# A nanobody against Bacillus acyl carrier protein

The site on this Bacillus acyl carrier protein posed a mixed chemical problem. Its helices exposed nonpolar side chains, bordered by lysines on one side and acidic residues on the other. Covering such a surface displaces water from charged groups as well as greasy ones.

The structures and binding effects described here were all computed, and none was measured in an experiment.

Target sequence: MEDSLSKAVLDIISSFDGVNIGSEQVDFNKQLINYGVDSITFIKIIVKIENEFKIEIDDSVLNQNSLSTIQNIVKYLKNNVHEGRI

Starting nanobody: QVQLVESGGGLVQAGGSLRLSCAASGFTRLPDAMGWYRQAPGKEREFVAAIRTRKGSTYYADSVKGRFTISRDNAKNTVYLQMNSLKPEDTAVYYCAVIQLDLDDGGKFKDYWGQGTQVTVSS

Here is the predicted structure of the unmutated complex.
Amino acid sequence: MEDSLSKAVLDIISSFDGVNIGSEQVDFNKQLINYGVDSITFIKIIVKIENEFKIEIDDSVLNQNSLSTIQNIVKYLKNNVHEGRI
Amino acid sequence: QVQLVESGGGLVQAGGSLRLSCAASGFTRLPDAMGWYRQAPGKEREFVAAIRTRKGSTYYADSVKGRFTISRDNAKNTVYLQMNSLKPEDTAVYYCAVIQLDLDDGGKFKDYWGQGTQVTVSS
């Protein structure tokens, strides 16, 4: 996965201490908790995404745990940033 | 200047309840998230609960889910932690935390901490 949106999301997630995505092929379907993303790091990731992409992620989306993988985040952003719904 | 003022700690019997409060002042904008950490003697500080202030989504450590409830009052920049069904294992100093993205410095987070309030749960 190498489009500019996927790269931006990876850069955000990997920027936090304790997150270990590794240097090899990244599994976009792996649960974020298995990369070392705890609850506080997840909150920081969401806040940074909202700021970088100028969006507000609905609490219903967060409460359904639907942003638990890199792929889920990228897919959400494609549907909410790329289409101009913000 | 930034200040975090905690209150509501104390001594309680196992099975009892306490409510912690944390009032934040000196911020130029609404904090991005507020929450609570705790530290027992000889242990590392651990996450307890957090709330996103703008939208209100809540996050809890597994050890407190179903017993603790975090809430906020944005008009007062205050968060509350309702602690029910307390156990001796909940004994710790509870720290209020503010998490804020620094919009001026490349999007780095700045974390703020209170001085802590003691919670002691006796058996």

Numbering runs sequentially along each chain, without an antibody scheme. All changes were in the nanobody, and each mutant was compared with the parent sequence, the best design up to that point.

## CDR2 at the acidic edge

R54→E was predicted to bind about as tightly as the parent sequence. The arginine in CDR2 had formed salt bridges with target E50 and E56. Glutamate found no lasting partner, and binder K55 also lost its bridge to target E56. That a charge reversal cost so little suggested these ion pairs contributed little overall, as is common where water competes for the charges. The change was not kept.

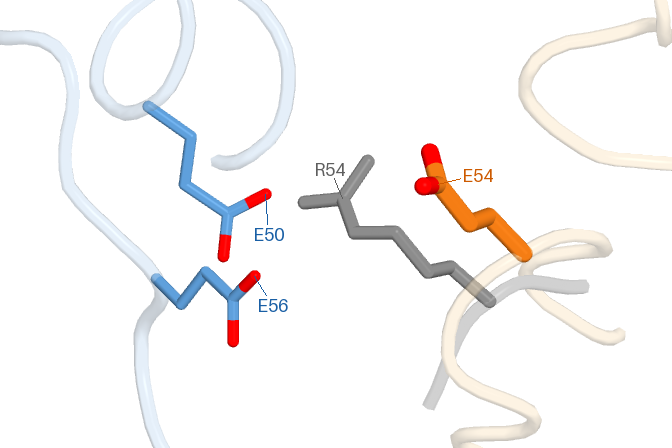
R54→E beside target E50 and E56, with the old side chain in gray, the new one in orange and target residues in blue. Each close-up shows one of several predicted models, with close polar atoms joined by dashes; some don't hold up in repeat predictions, and the text doesn't count them.

## CDR3 along the helix

The mutant I99→Y/L101→W/F109→E was predicted to bind more weakly and was dropped. In the parent sequence, binder I99 lay against target I40 and K44, L101 against target V47 and N51, and F109 against target F16, K44, V47 and K48. The mutant could not be placed reliably, so its contacts were unknown. Crowding by two larger rings, or a charge on a nonpolar patch, could each have been responsible.

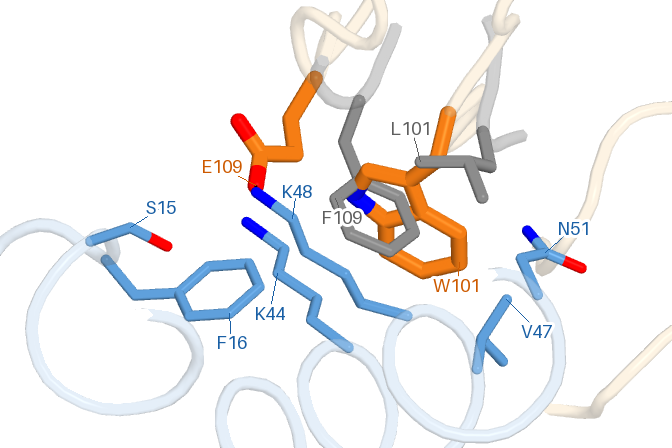
F109→E and L101→W with target S15, F16, K44, V47, K48 and N51.

With I99→R alone, the nanobody was predicted to bind far more weakly, and again no dependable bound structure emerged. Arginine would have put a long, positive side chain where isoleucine had met target I40 and K44. It probably suited neither the nonpolar surface nor the lysine's charge, and I99 stayed.

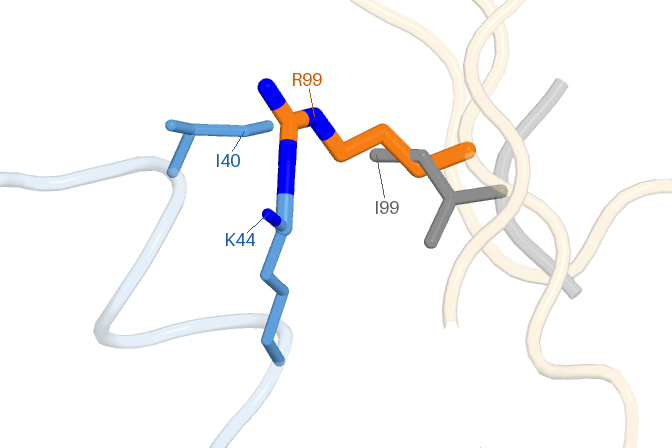
I99→R next to target I40 and K44.

## The nonpolar center and its borders

R52→F/G106→N/G107→N was predicted to bind more tightly and became the parent sequence. Binder R52 had paired with target E50 and touched L62, whereas phenylalanine reached across target I43, I46, V47 and L62. In CDR3, N106 made no persistent contact, and N107 hydrogen-bonded to target K48, as the glycine backbone had. Binder S57 gained a hydrogen bond to the backbone of target I57, while binder K55 lost its bridge to target E56. Burial of the nonpolar patch seemed the likeliest benefit, although the three changes were not separated.

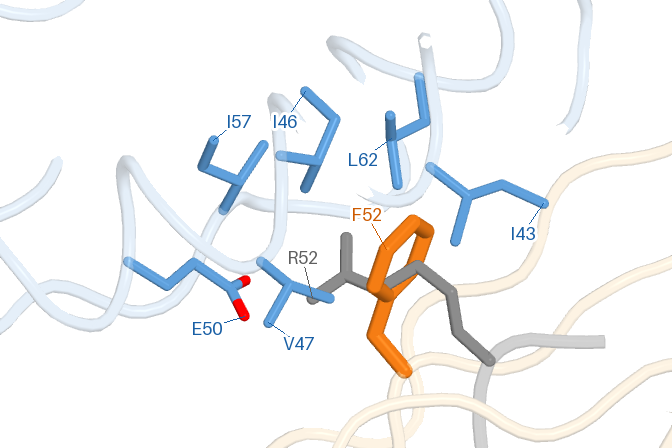
R52→F among target I43, I46, V47, E50, I57 and L62.

The single change R54→S was predicted to bind more tightly and was carried forward. In this parent sequence, arginine merely rested against target E56. Serine kept that contact and added a hydrogen bond to target E50, while the backbone of binder T58 switched partners from target D59 to N63. A small hydroxyl may have satisfied the acidic edge without the cost of ordering a long, flexible side chain.

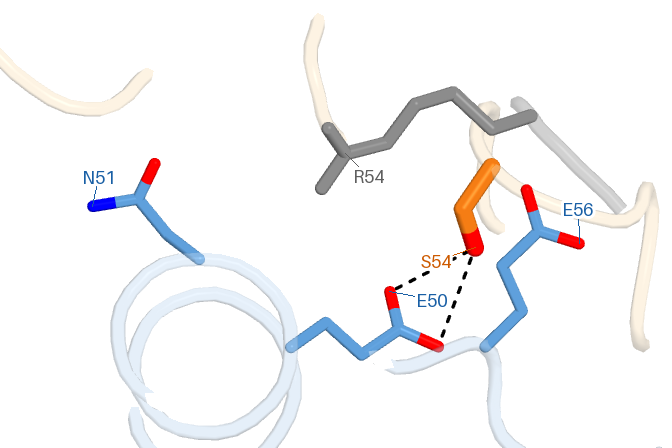
R54→S near target E50, N51 and E56.

For Y59→R/I99→L/L101→I, predicted binding was far weaker, and the mutant was discarded. Binder Y59 had contacted target F42 and L62, whereas arginine met F42 and I43. In CDR3, L99 kept the same neighbors as isoleucine, and I101 touched target V47 as well as N51. Hydrogen bonds from binder Y37 to target S39 and from binder S57 to the backbone of target D59 disappeared. Replacing an aromatic ring with a charge beside nonpolar residues was a plausible cause, but the altered branching in CDR3 could also have mattered.

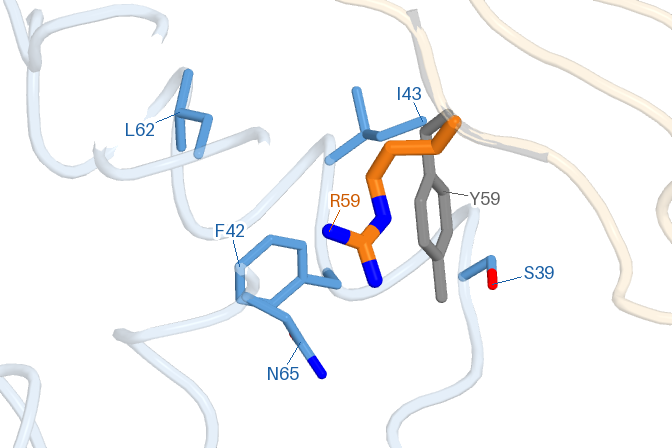
Y59→R with target S39, F42, I43, L62 and N65, the old binder overlaid on the new pose.

A50→D/L101→V/L103→P gave a nanobody predicted to bind more tightly, and all three changes entered the parent sequence. Binder D50 lay against target I43, as alanine had. Binder L101 had rested on target N51, while valine only grazed V47 and N51, and position 103 had no stable contact before or after. Binder Y59 gained contact with target I43, and framework Y37 traded its hydrogen bond to target S39 for contact with I40. These contacts did not clearly explain the gain, though proline may have stiffened CDR3.

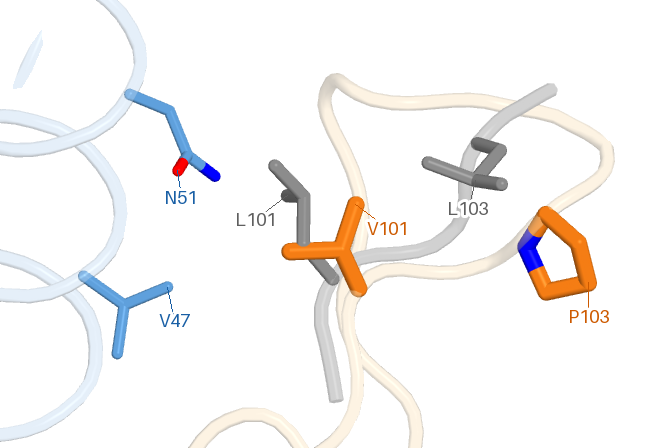
L101→V and L103→P with target V47 and N51.

The combination F52→R/S54→R/V101→L was predicted to bind far more weakly and was not adopted. Binder R52 and R54 formed salt bridges with target E50 and E56 respectively, and binder L101 returned to target N51. Gone were the ring's nonpolar contacts, the serine's hydrogen bond to target E50, and the bond from binder S57 to the backbone of target D59. Ion pairs apparently could not make up for these losses.

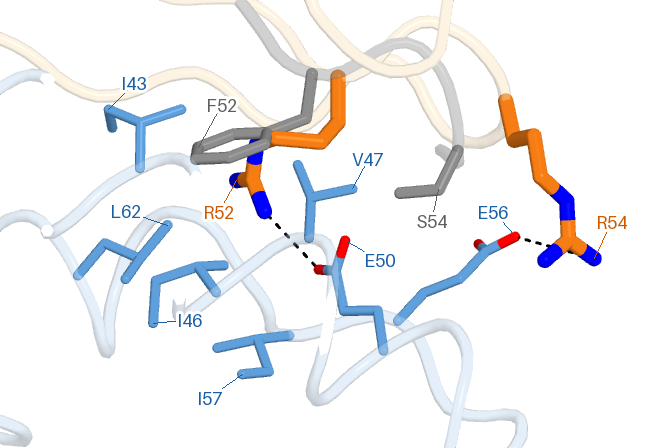
F52→R and S54→R facing target I43, I46, V47, E50, E56, I57 and L62.

## Around the three loops

L30→I left predicted binding essentially unchanged, so leucine remained. Neither side chain at this CDR1 position engaged the target consistently, which probably explained why the different branching went unnoticed.

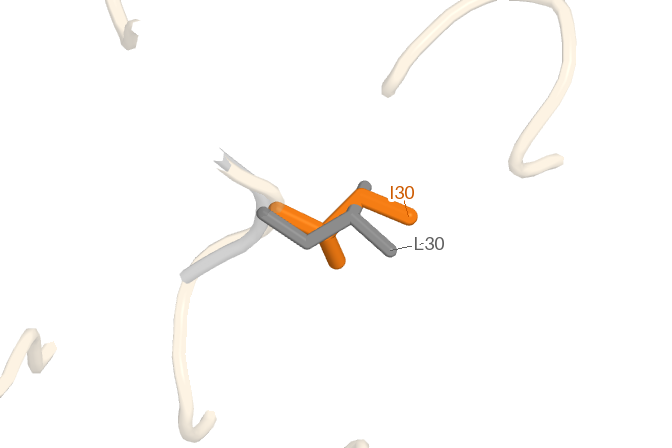
L30→I, with no target residue near enough to draw.

F52→N/K55→R/V101→L was predicted to bind more weakly and was set aside. Asparagine hydrogen-bonded to target E50 but gave up the patch that phenylalanine had covered. Binder K55 had paired with target D58, whereas arginine paired with E56, and binder L101 held no contact. Binder S54 and S57 lost their hydrogen bonds to the target. Polar contacts again seemed a poor exchange for the ring and the serine bonds around it.

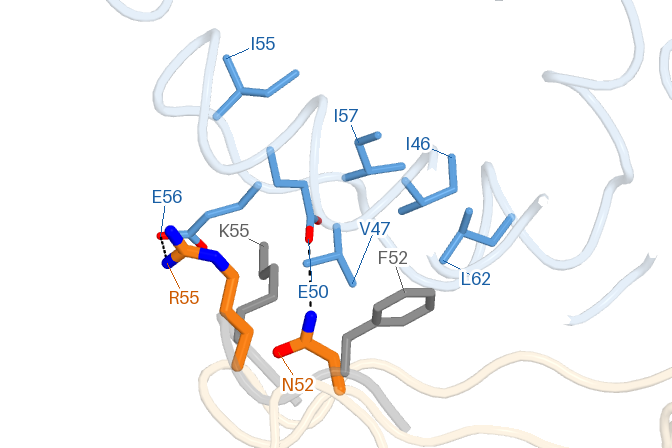
K55→R and F52→N with target I46, V47, E50, I55, E56, I57 and L62.

The D104→Y mutant was predicted to bind much like the parent sequence, which was retained. Neither aspartate nor tyrosine at this CDR3 position settled against the target, so the added ring presumably had no target surface to bury.

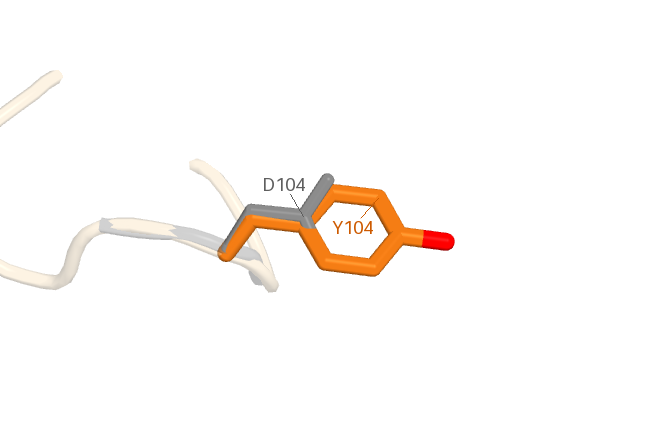
D104→Y, with no target residue within drawing range.

## The flanks of the helical face

With T58→V/F109→V/D111→Y, the nanobody was predicted to bind far more weakly, and none of the changes was kept. In the parent sequence, the backbone of binder T58 bonded to target N63, binder F109 covered target F16, K44 and V47, and binder D111 formed a salt bridge with target K44. The mutant's placement was too uncertain to read. Shrinking the ring and removing the acid may have deprived that lysine of both nonpolar cover and a countercharge.

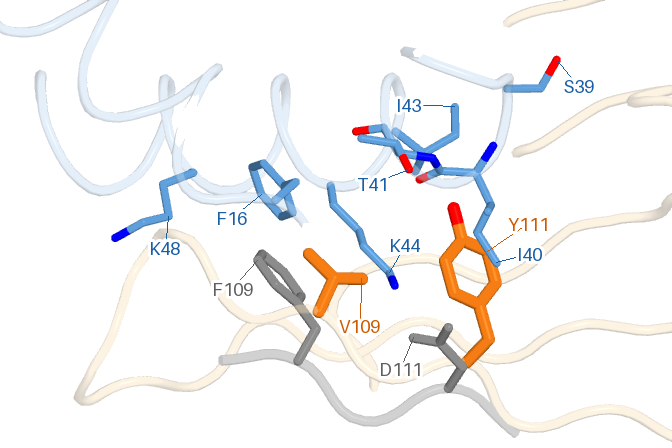
F109→V and D111→Y overlaid on the earlier design's pose, near target residues including F16, I40, K44 and K48.

A33→M was predicted to bind far more weakly, so alanine stayed. This CDR1 alanine had only brushed target I43 and V47, while methionine made fuller contact with I43. That contact alone did not account for the loss, but there may have been too little room for a long side chain.

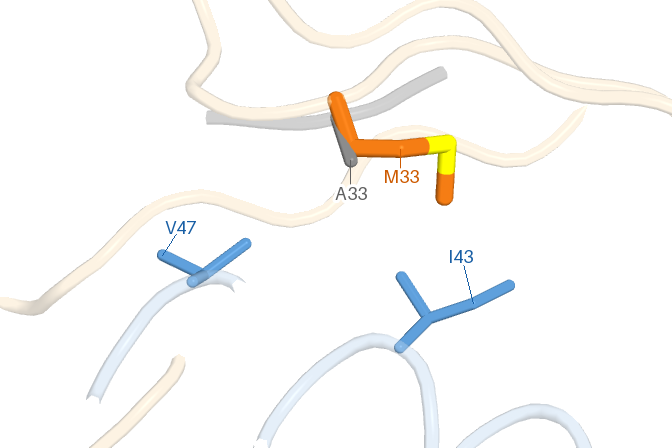
A33→M beside target I43 and V47.

## CDR2 across the central patch

On its own, Y59→S was predicted to bind far more weakly and was rejected. Tyrosine had spanned target F42, I43, L62 and N63, whereas serine scarcely reached target S39, and the nanobody shifted. Binder F52 lost target V47, and binder S54 lost its bond to target E50. New polar contacts, from binder D50 to target S39 and binder K55 to target E50, evidently did not compensate. The tyrosine thus appeared to help seat the whole loop.

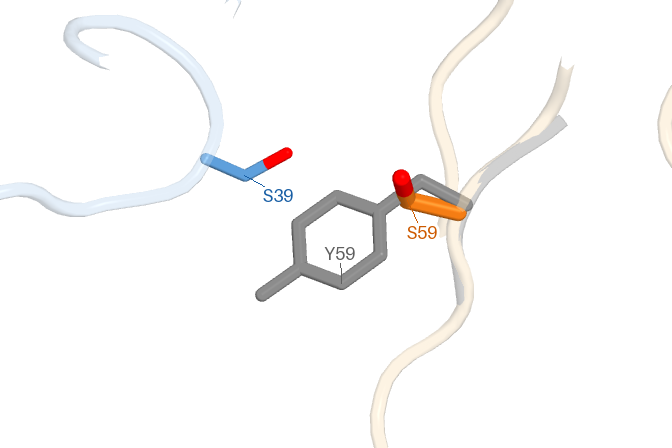
Y59→S with target S39, the old binder overlaid on the new pose.

D50→A/F52→I/S54→R produced a mutant predicted to bind far more weakly, and the parent sequence stood. Binder A50 made only slight contact with target I43, and binder I52 skimmed target I43, E50 and L62 where phenylalanine had sat firmly. Arginine stayed against target E56 but lacked the serine's bond to E50, and binder S57 lost its hold on target D59. Nonpolar character alone may not have sufficed at position 52, although the accompanying changes left that uncertain.

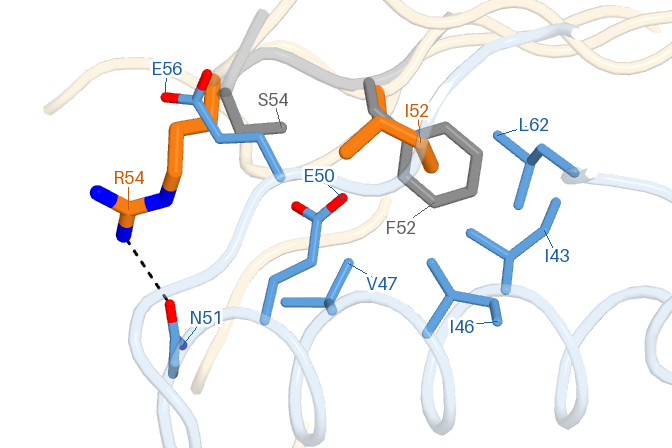
F52→I and S54→R with target I43, I46, V47, E50, N51, E56 and L62.

The mutant F52→R/S54→R/K55→R was predicted to bind far more weakly and was not kept. Every arginine formed a salt bridge, R52 with target E50 and the others with target E56. However, the ring's contacts with the central patch vanished, as did those between binder S57 and target D59. Matching the target's negative charge seemed to matter less than fitting its surface.

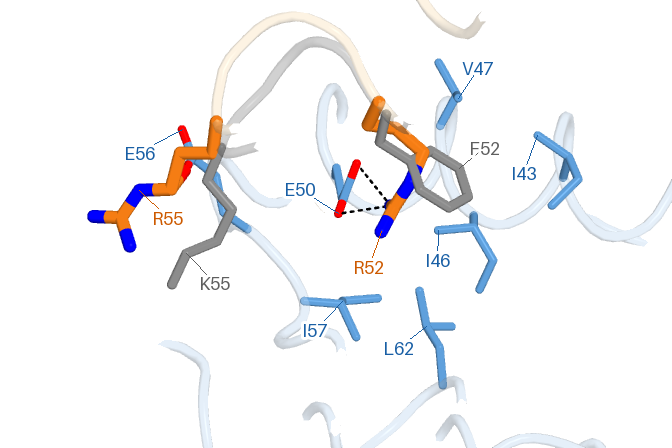
F52→R and K55→R among target I43, I46, V47, E50, E56, I57 and L62.

## The whole interface

The best design carried A50→D/R52→F/R54→S/L101→V/L103→P/G106→N/G107→N. It was predicted to bind far more tightly than the starting nanobody, and its interface was modelled with confidence.

Final nanobody: QVQLVESGGGLVQAGGSLRLSCAASGFTRLPDAMGWYRQAPGKEREFVADIFTSKGSTYYADSVKGRFTISRDNAKNTVYLQMNSLKPEDTAVYYCAVIQVDPDDNNKFKDYWGQGTQVTVSS

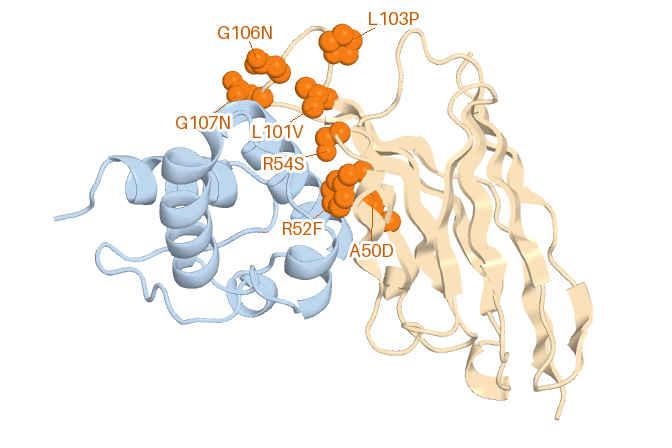
The final complex, with the target in pale blue, the binder in pale orange and side chains that differ from the start as orange spheres.

The predictions favored aromatic side chains at binder positions 52 and 59, together covering target F42, I43, I46, V47 and L62. The case for Y59 included a single change, whereas F52 was only ever varied alongside other positions. In CDR3, they favored nonpolar I99 against target I40, I43 and K44. Binder F109 and D111 gave that lysine nonpolar cover and a countercharge, though neither was tested alone.

At the acidic edge, the favored binder used small hydrogen-bonding residues, S54 for target E50 and S57 for the backbone of target I57 and D59. Binder positions 30 and 104 tolerated the changes tried. The predictions argued against arginine at 99, added bulk at 33, a small side chain at 59, and giving up aromatic coverage in CDR2 for more salt bridges.